The target was the DUF222 domain-containing protein from Mycobacterium.

Target sequence: MPDKAIDIDEDVELLSEQIAALRQLDKRHEPVTEGERYDFSIRWGAALAGRWRRMVHYSTAGRLTDLDECRFKGLRSELHALSDVIDRFRLAQPVFTDAPPTAAKRFRPGRRSRRSESPSRAG

Starting nanobody sequence: EVQLVESGGGLVQAGGSLRLFCAASGFDFEGYAMAWLRQAPGKRREWVAYIILASITRYADSVRDRFTISRDNAKNTVSLQMNSLKPEDTAIYFCAAGRFKRPSLLPRVDKYAHWGQGTQVTVSS

Predicted starting complex, target first:
């Protein structure tokens, strides 16, 4: 019997913090050093692997409340809008589907490949 | 140096619409949750809506489907479109900014560190 409450509050918080931080890095006048970029890439990858993937899973499973589905959709829109910024900083791209990938790409949190991750999801 | 300045308040008849605006300066606008709160005469201040980033929103049950919060991060503005207004919506409306730790707690008044002066909305009959 699944009796655990689904609570995405921390997921929303931590991912939103990383999105805001990425946009701040992108707007900075001073160059971002490689050390700063690398440190951020670790936090970014962890947020995608732990927070974003969890929310995609629960949304796909129909386990989110209507209010949380709205918050999830907002985050999805934010991540789509950031695709070019994510590439410029050589960060991992979010995976928008719960389906297994057709390519042999495995989980690579915090790492970026050359592939595009902006395509819309198939349901 | 942080400033939030509301505008757009006024007198409107029940069933009418009004749009409030808030201009923000002096802080990293995009990195804050922005919100509207209101205080009716003789009552405690209550949360109305918040927005995180560009599109993550939530509304108090009493205004859901009637009010829309939005923000323009390029212009550092927040707005509240208020439709189907009722006399119960009469209040001073405040623009506020806070950190978005624990977003489920953003309906709490004590989560907001920066406040505007407020703009009066009066809904007649």
């Amino acid at each position: 019997m699944p009796d655990k409450a689904i609570d995405i509050d921390e997921d929303v918080e931590l991912l939103s913090e990383q999105i805001a931080a990425l946009r701040q890095l992108d707007k900075r006048h001073e160059p971002v050093t490689e050390g700063e970029r690398y440190d951020f890439s670790i936090r970014w990858g962890a947020a995608l692997a732990g927070r974003w993937r969890r929310m995609v899973h629960y949304s796909t499973a129909g386990r989110l409340t209507d209010l949380d589905e709205c918050r999830f959709k907002g985050l999805r829109s934010e991540l789509h809008a950031l695709s070019d910024v994510i590439d410029r900083f050589r960060l991992a791209q979010p995976v928008f589907t719960d389906a297994p990938p057709t390519a042999a790409k495995r989980f690579r949190p915090g790492r970026r490949s050359r592939r595009s991750e902006s395509p819309s999801r198939a349901g | 140096e942080v400033q939030l300045v509301e505008s757009g308040g006024g007198l409107v008849q029940a069933g009418g619409s009004l749009r409030l605006f808030c201009a923000a300066s002096g802080f990293d606008f995009e990195g804050y949750a922005m919100a509207w709160l209101r205080q009716a005469p003789g009552k405690r201040r209550e949360w109305v809506a918040y927005i995180i980033l560009a599109s993550i929103t939530r509304y108090a049950d009493s205004v859901r489907d009637r009010f829309t919060i939005s923000r323009d991060n390029a212009k550092n503005t927040v707005s509240l479109q208020m439709n189907s207004l009722k006399p119960e919506d009469t209040a001073i409306y405040f623009c506020a900014a806070g950190r978005f730790k624990r977003p489920s707690l953003l309906p709490r008044v004590d989560k907001y560190a920066h406040w505007g002066q407020g703009t009066q909305v009066t809904v007649s009959s």

Every structure and outcome here reflects a computational prediction of the interface, and none was measured in a lab.

## Round 1: T57R and F100Y

The binder's F100, in CDR3, lay against target S16 and E17, while its T57, in CDR2, had no stable partner. With both mutated, predicted affinity increased, and the variant became the baseline. Y100 kept touching target S16 and hydrogen-bonded to its backbone, while R57 stayed unengaged. The new bond may have helped, but neither mutation was tested alone.

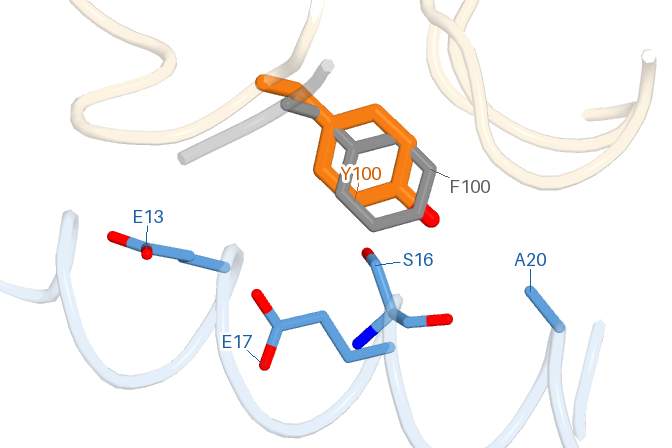
F100Y, with the old side chain in gray, the new one in orange and target E13, S16, E17 and A20 in blue. Only one of the repeated predictions is pictured each time, with dashes for its possible hydrogen bonds; a bond that most other predictions lack is treated as absent in the text.

## Round 2: A54Y and P103Q

Binder A54 had bonded through its backbone to target E78, and binder P103 had nestled against target D9, V12 and E13. The variant came out far behind in the prediction and was dropped. Y54 kept the bond and added packing against target R23 and E78. Q103 hydrogen-bonded to target E13 and S16 but left D9 and V12, suggesting that polar contacts could not replace proline's fit and rigidity.

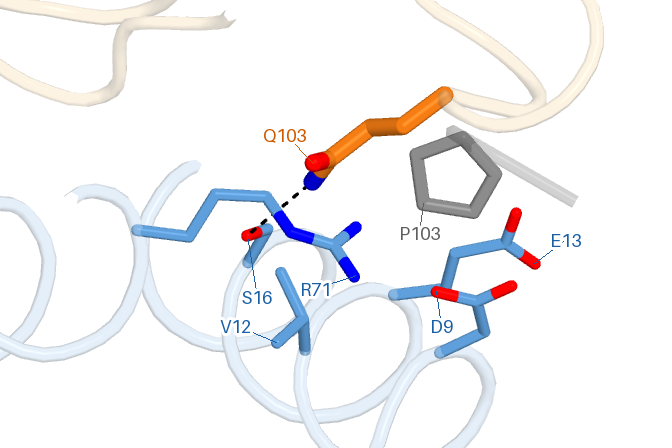
P103Q beside target D9, V12, E13, S16 and R71.

## Round 3: Y100L and A113Q

These CDR3 mutations replaced the tyrosine bonded to target S16 and an alanine with no lasting contact. The result was predicted to bind more tightly, and both were carried forward. L100 simply rested on target S16, and Q113 found no partner. The tyrosine's hydrogen bond therefore seemed dispensable, although the contacts did not explain the gain.

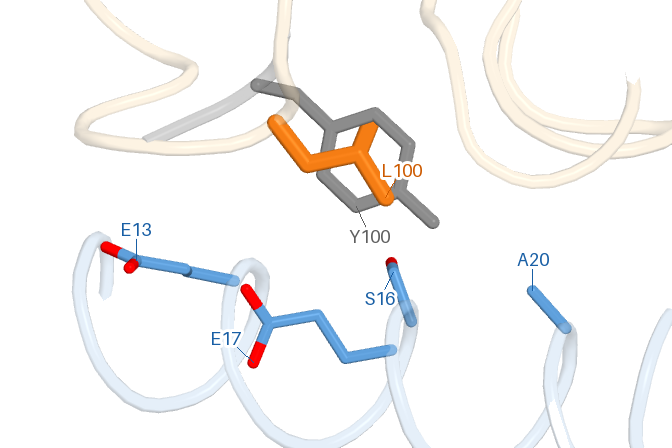
Y100L near target E13, S16, E17 and A20.

## Round 4: E30Q and R58L

In CDR1, E30 had a salt bridge to target K27 and a hydrogen bond to target Q24, while binder R58 touched target L67. Predicted affinity decreased sharply, so the baseline stood. L58 preserved the L67 contact, but Q30 only grazed the target. Losing the negative charge opposite the lysine was the likelier cause.

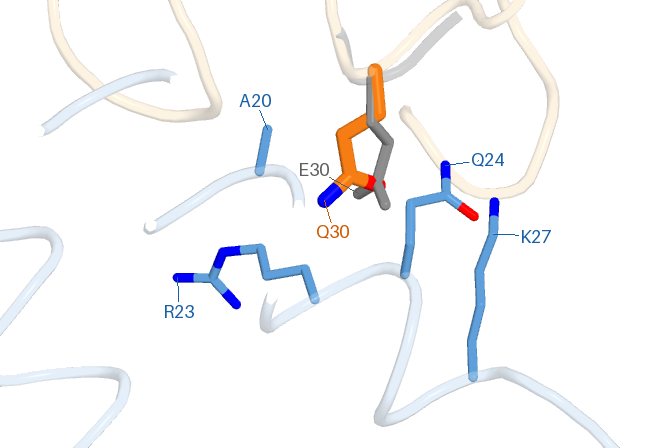
E30Q facing target A20, R23, Q24 and K27.

## Round 5: D28N and A54L

Binder D28 had hydrogen-bonded to target Q24, and the backbone of binder A54 to target E78. The pair came out ahead in the prediction and joined the baseline. Both bonds survived, and L54 also reached target R23. Leucine plausibly covered the nonpolar stretch of that arginine, though N28 may have contributed too.

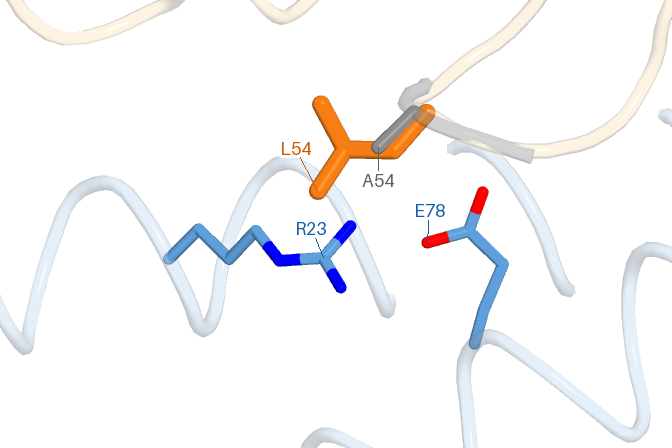
A54L with target R23 and E78.

## Round 6: L100F and S104R

Binder L100 had rested on target S16, and binder S104 had held target D9 through backbone and side-chain hydrogen bonds. By the model, this variant was less likely to bind, and it was set aside. F100 spread across target S16, E17 and A20. R104 kept the backbone bond and formed a salt bridge with target D7, but lost the side-chain bond and approached target R71. That loss and the repulsion between arginines may have outweighed the additions.

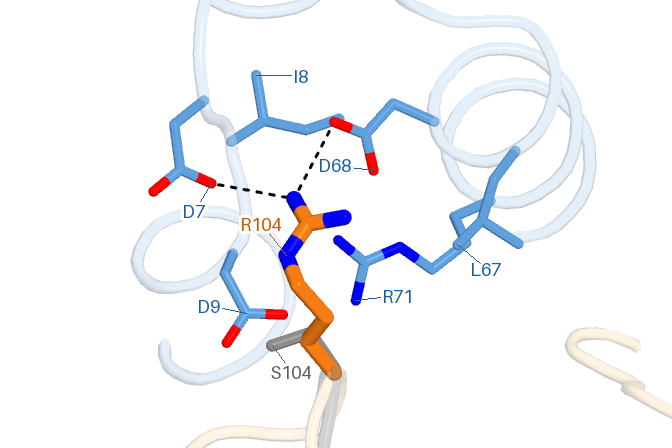
S104R among target D7, I8, D9, L67, D68 and R71.

## Round 7: Y50H and S104T

The binder's Y50 had only brushed target R71, whereas its S104 was bonded to target D9. The variant was predicted to bind far more weakly and was not kept. Neither new residue held a steady contact, and binder P103 lost its packing as well. Threonine retains a hydroxyl, but its extra methyl group may have unseated this part of CDR3.

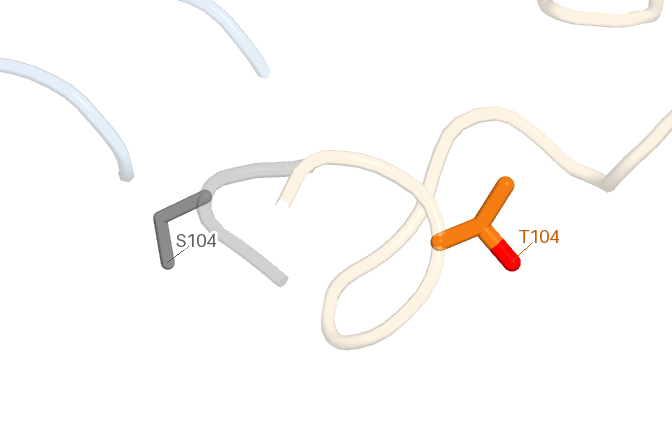
S104T, with the old binder laid onto the new pose and no target residue near enough to draw.

## Round 8: E30R and I52R

Arginines replaced binder E30, which paired with target K27, and binder I52, which skimmed target S16 and E78. Predicted affinity decreased steeply, leaving the baseline unchanged. The binder could not be placed reliably, so no new contacts could be read. Repulsion from target K27 was a reasonable suspect, as was crowding at binder position 52.

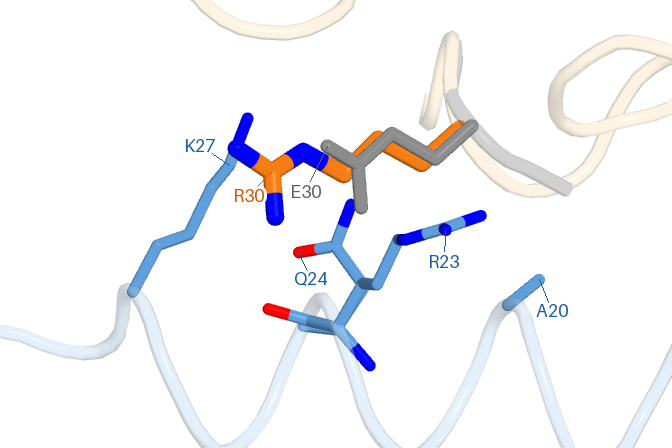
E30R, with the variant laid onto the baseline pose near target A20, R23, Q24 and K27.

## Round 9: L100Y and P103R

Within CDR3, L100 had touched target S16, and P103 had fitted against target D9, V12 and E13. This pair fell well behind in the prediction and was discarded. Y100 contacted target S16 and E17, while R103 traded the proline's packing for a salt bridge to target E10. Binder S104 also lost its backbone bond to target D9, hinting that proline had held the loop in position.

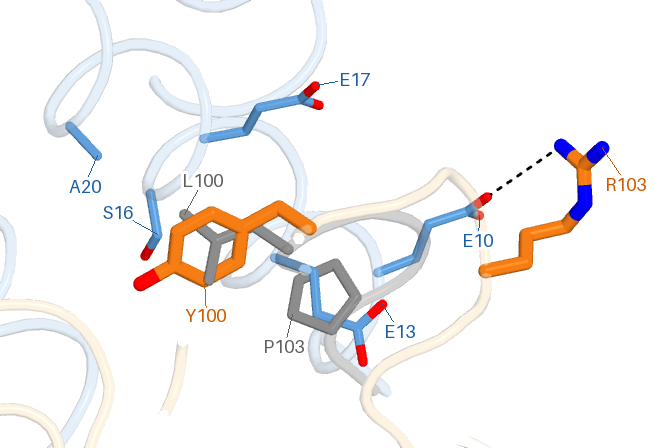
P103R and L100Y near target E10, E13, S16 and E17, with the old binder laid onto the new pose.

## Round 10: L100Y and K101I

Binder L100 had sat on target S16, with neighboring binder K101 just reaching target E13. The model rated the variant much less likely to bind, and the baseline remained. Both new residues made only glancing contacts. Binder R102 gained salt bridges to target E10 and E13 but lost its backbone bond to E13. Since tyrosine had been tolerated earlier, K101I or the combination probably disturbed the loop.

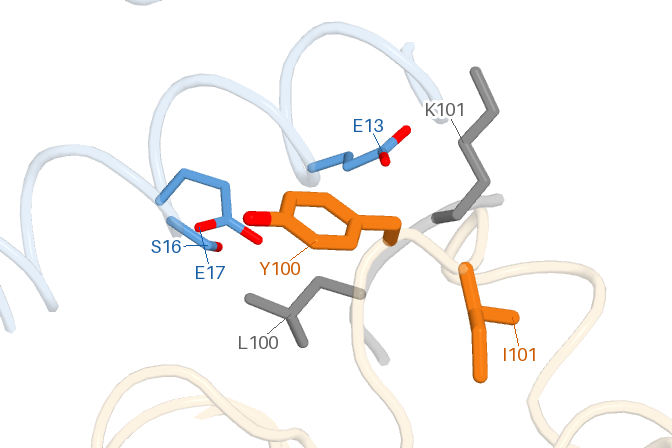
L100Y and K101I alongside target E13, S16 and E17.

## Round 11: I52F and L54G

In CDR2, I52 had lightly touched target S16 and E78, while L54 leaned on target R23 and bonded to E78. A large decrease in predicted affinity ruled the pair out. The pose shifted, both new residues hardly met the target, and binder S55 lost its hydrogen bonds to target E78. Glycine's flexibility, phenylalanine's bulk or both may have displaced the loop.

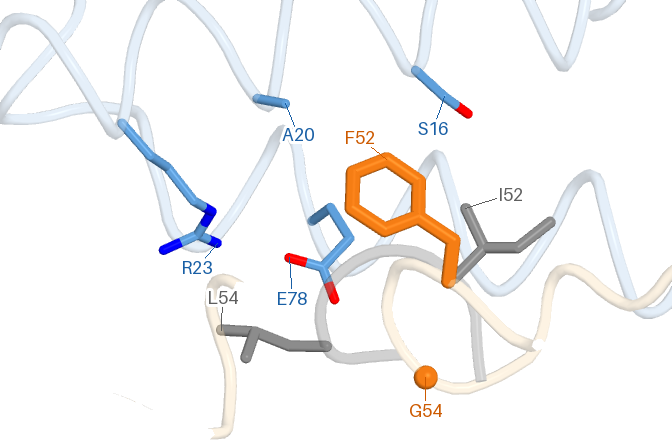
I52F and L54G near target S16, A20, R23 and E78.

## Round 12: L53M and L54P

Binder L53 had nested among target S16, I19, A20 and E78, next to the backbone bond from binder L54 to E78. The variant was predicted to bind much more weakly and was dropped. No dependable pose emerged. Proline lacks a backbone NH to donate to a carboxylate, which could explain the result, though methionine's share was unknown.

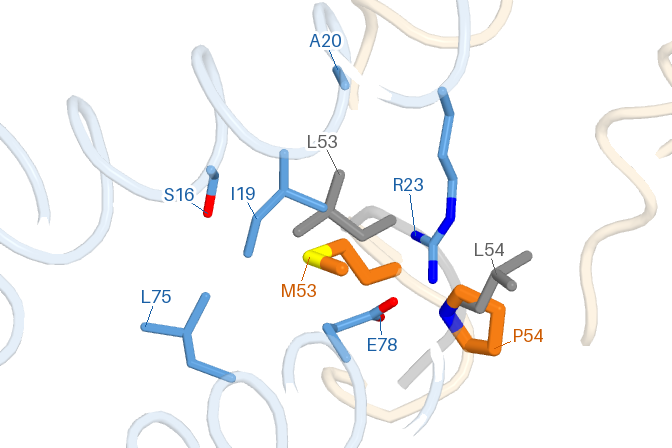
L53M and L54P, with the variant laid onto the baseline pose by target S16, I19, A20, R23 and E78.

## Round 13: L54I and I56L

Binder L54 had contacted target R23 and E78, and binder I56 had lain across target R71, G74 and L75. Predicted affinity was about unchanged, and the baseline was retained. I54 kept the backbone bond without reaching target R23, and L56 kept target G74 and L75 but not R71. Similar aliphatic side chains apparently served about equally well.

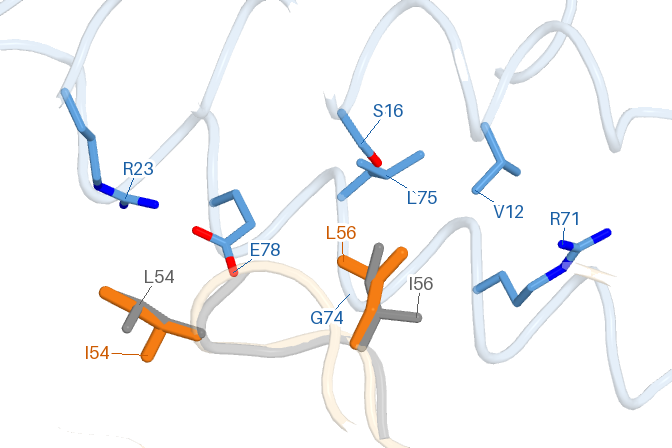
I56L and L54I with target R23, R71, G74, L75 and E78.

## Round 14: E30L and R102K

Binder E30 had paired with target K27, while binder R102 had a salt bridge to target D9 and a backbone bond to target E13. Binding became far less likely, by the model, and neither mutation was kept. The pose was too uncertain to interpret. Lysine preserved a positive charge whereas leucine erased a negative one, pointing tentatively to E30L.

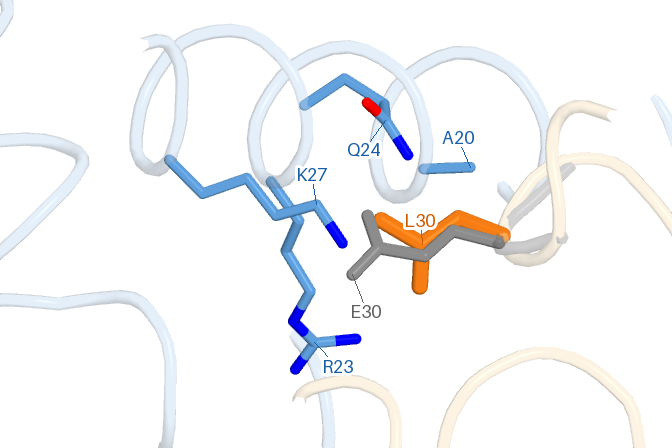
E30L, with the variant laid onto the baseline pose beside target A20, R23, Q24 and K27.

## Round 15: L54G and K101G

Glycines replaced binder L54, which engaged target R23 and E78, and binder K101, which grazed target E13. The variant finished far behind in the prediction and was rejected. Both glycines made only faint contact, and binder S55 and P103 lost some packing. New links from binder Y50 to target R71 and binder R58 to target D9 seemingly could not offset looser loops.

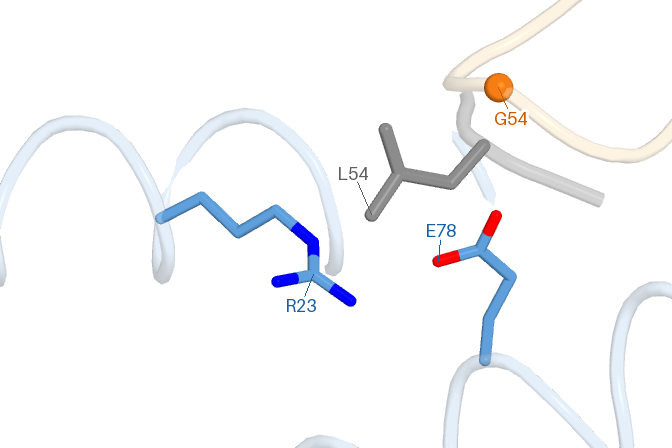
L54G opposite target R23 and E78.

## Round 16: Y50D and L54Y

Binder Y50 had skimmed target R71, and binder L54 had met target R23 and E78. Predicted affinity decreased greatly, so the baseline held. Y54 kept the leucine's contacts and D50 had no stable partner, leaving the size of the drop unexplained. Y50 might have supported the binder's own loops, or tyrosine might have fitted poorly at position 54.

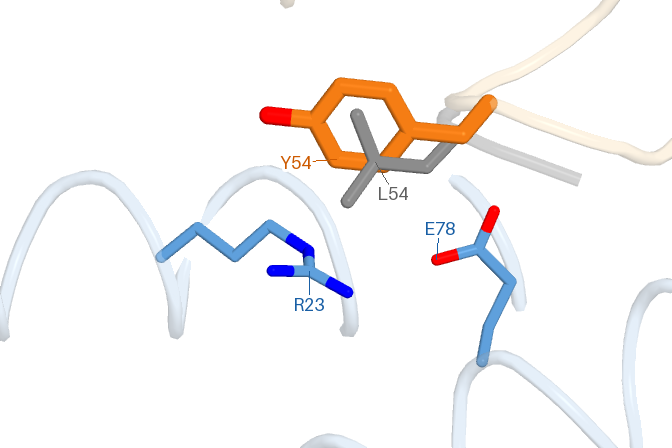
L54Y next to target R23 and E78.

## The resulting design

The round 5 variant was best overall, and came out far ahead of the start in the prediction. It differed from the start by D28N, A54L, T57R, F100L and A113Q.

Final sequence: EVQLVESGGGLVQAGGSLRLFCAASGFNFEGYAMAWLRQAPGKRREWVAYIILLSIRRYADSVRDRFTISRDNAKNTVSLQMNSLKPEDTAIYFCAAGRLKRPSLLPRVDKYQHWGQGTQVTVSS

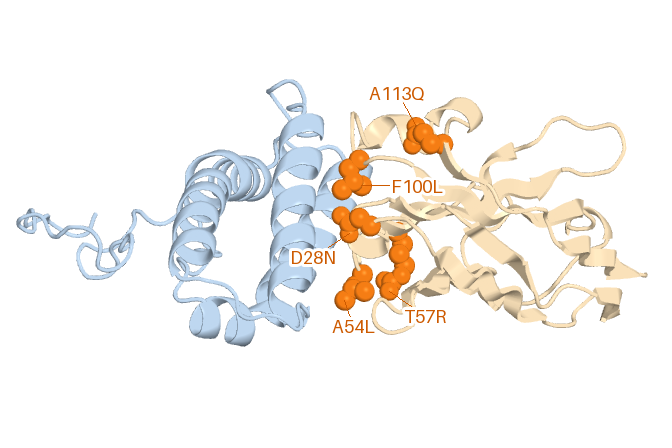
The final complex, with the target in pale blue, the binder in pale orange and side chains that differ from the start as orange spheres.

## What the predictions favored

All three binder loops engaged the target's helices. Because mutations came in pairs, preferences at single positions remained inferences. In CDR1, the predictions favored an acidic residue at 30 opposite target K27, and every variant that replaced E30 fell far behind. Neutral N28 sufficed to hydrogen-bond target Q24, and the backbone of framework N73 also bonded to target K27.

In CDR2, they favored aliphatic side chains: L53 against target I19 and A20, and leucine or isoleucine at 54 and 56. These surrounded the hydrogen bonds that binder S55 and the backbone of residue 54 made to target E78.

In CDR3, they favored leucine at 100 on target S16, arginine at 102 linking target D9 and E13, rigid proline at 103 against target D9, V12 and E13, and small, polar serine at 104 on target D9.

The predictions argued against glycine, proline or tyrosine at binder position 54, larger residues at 103 or 104, and trading backbone hydrogen bonds for extra salt bridges. They also suggested caution with binder Y50, I52 and K101, which scarcely touched the target, yet every variant that changed one was predicted to bind far more weakly.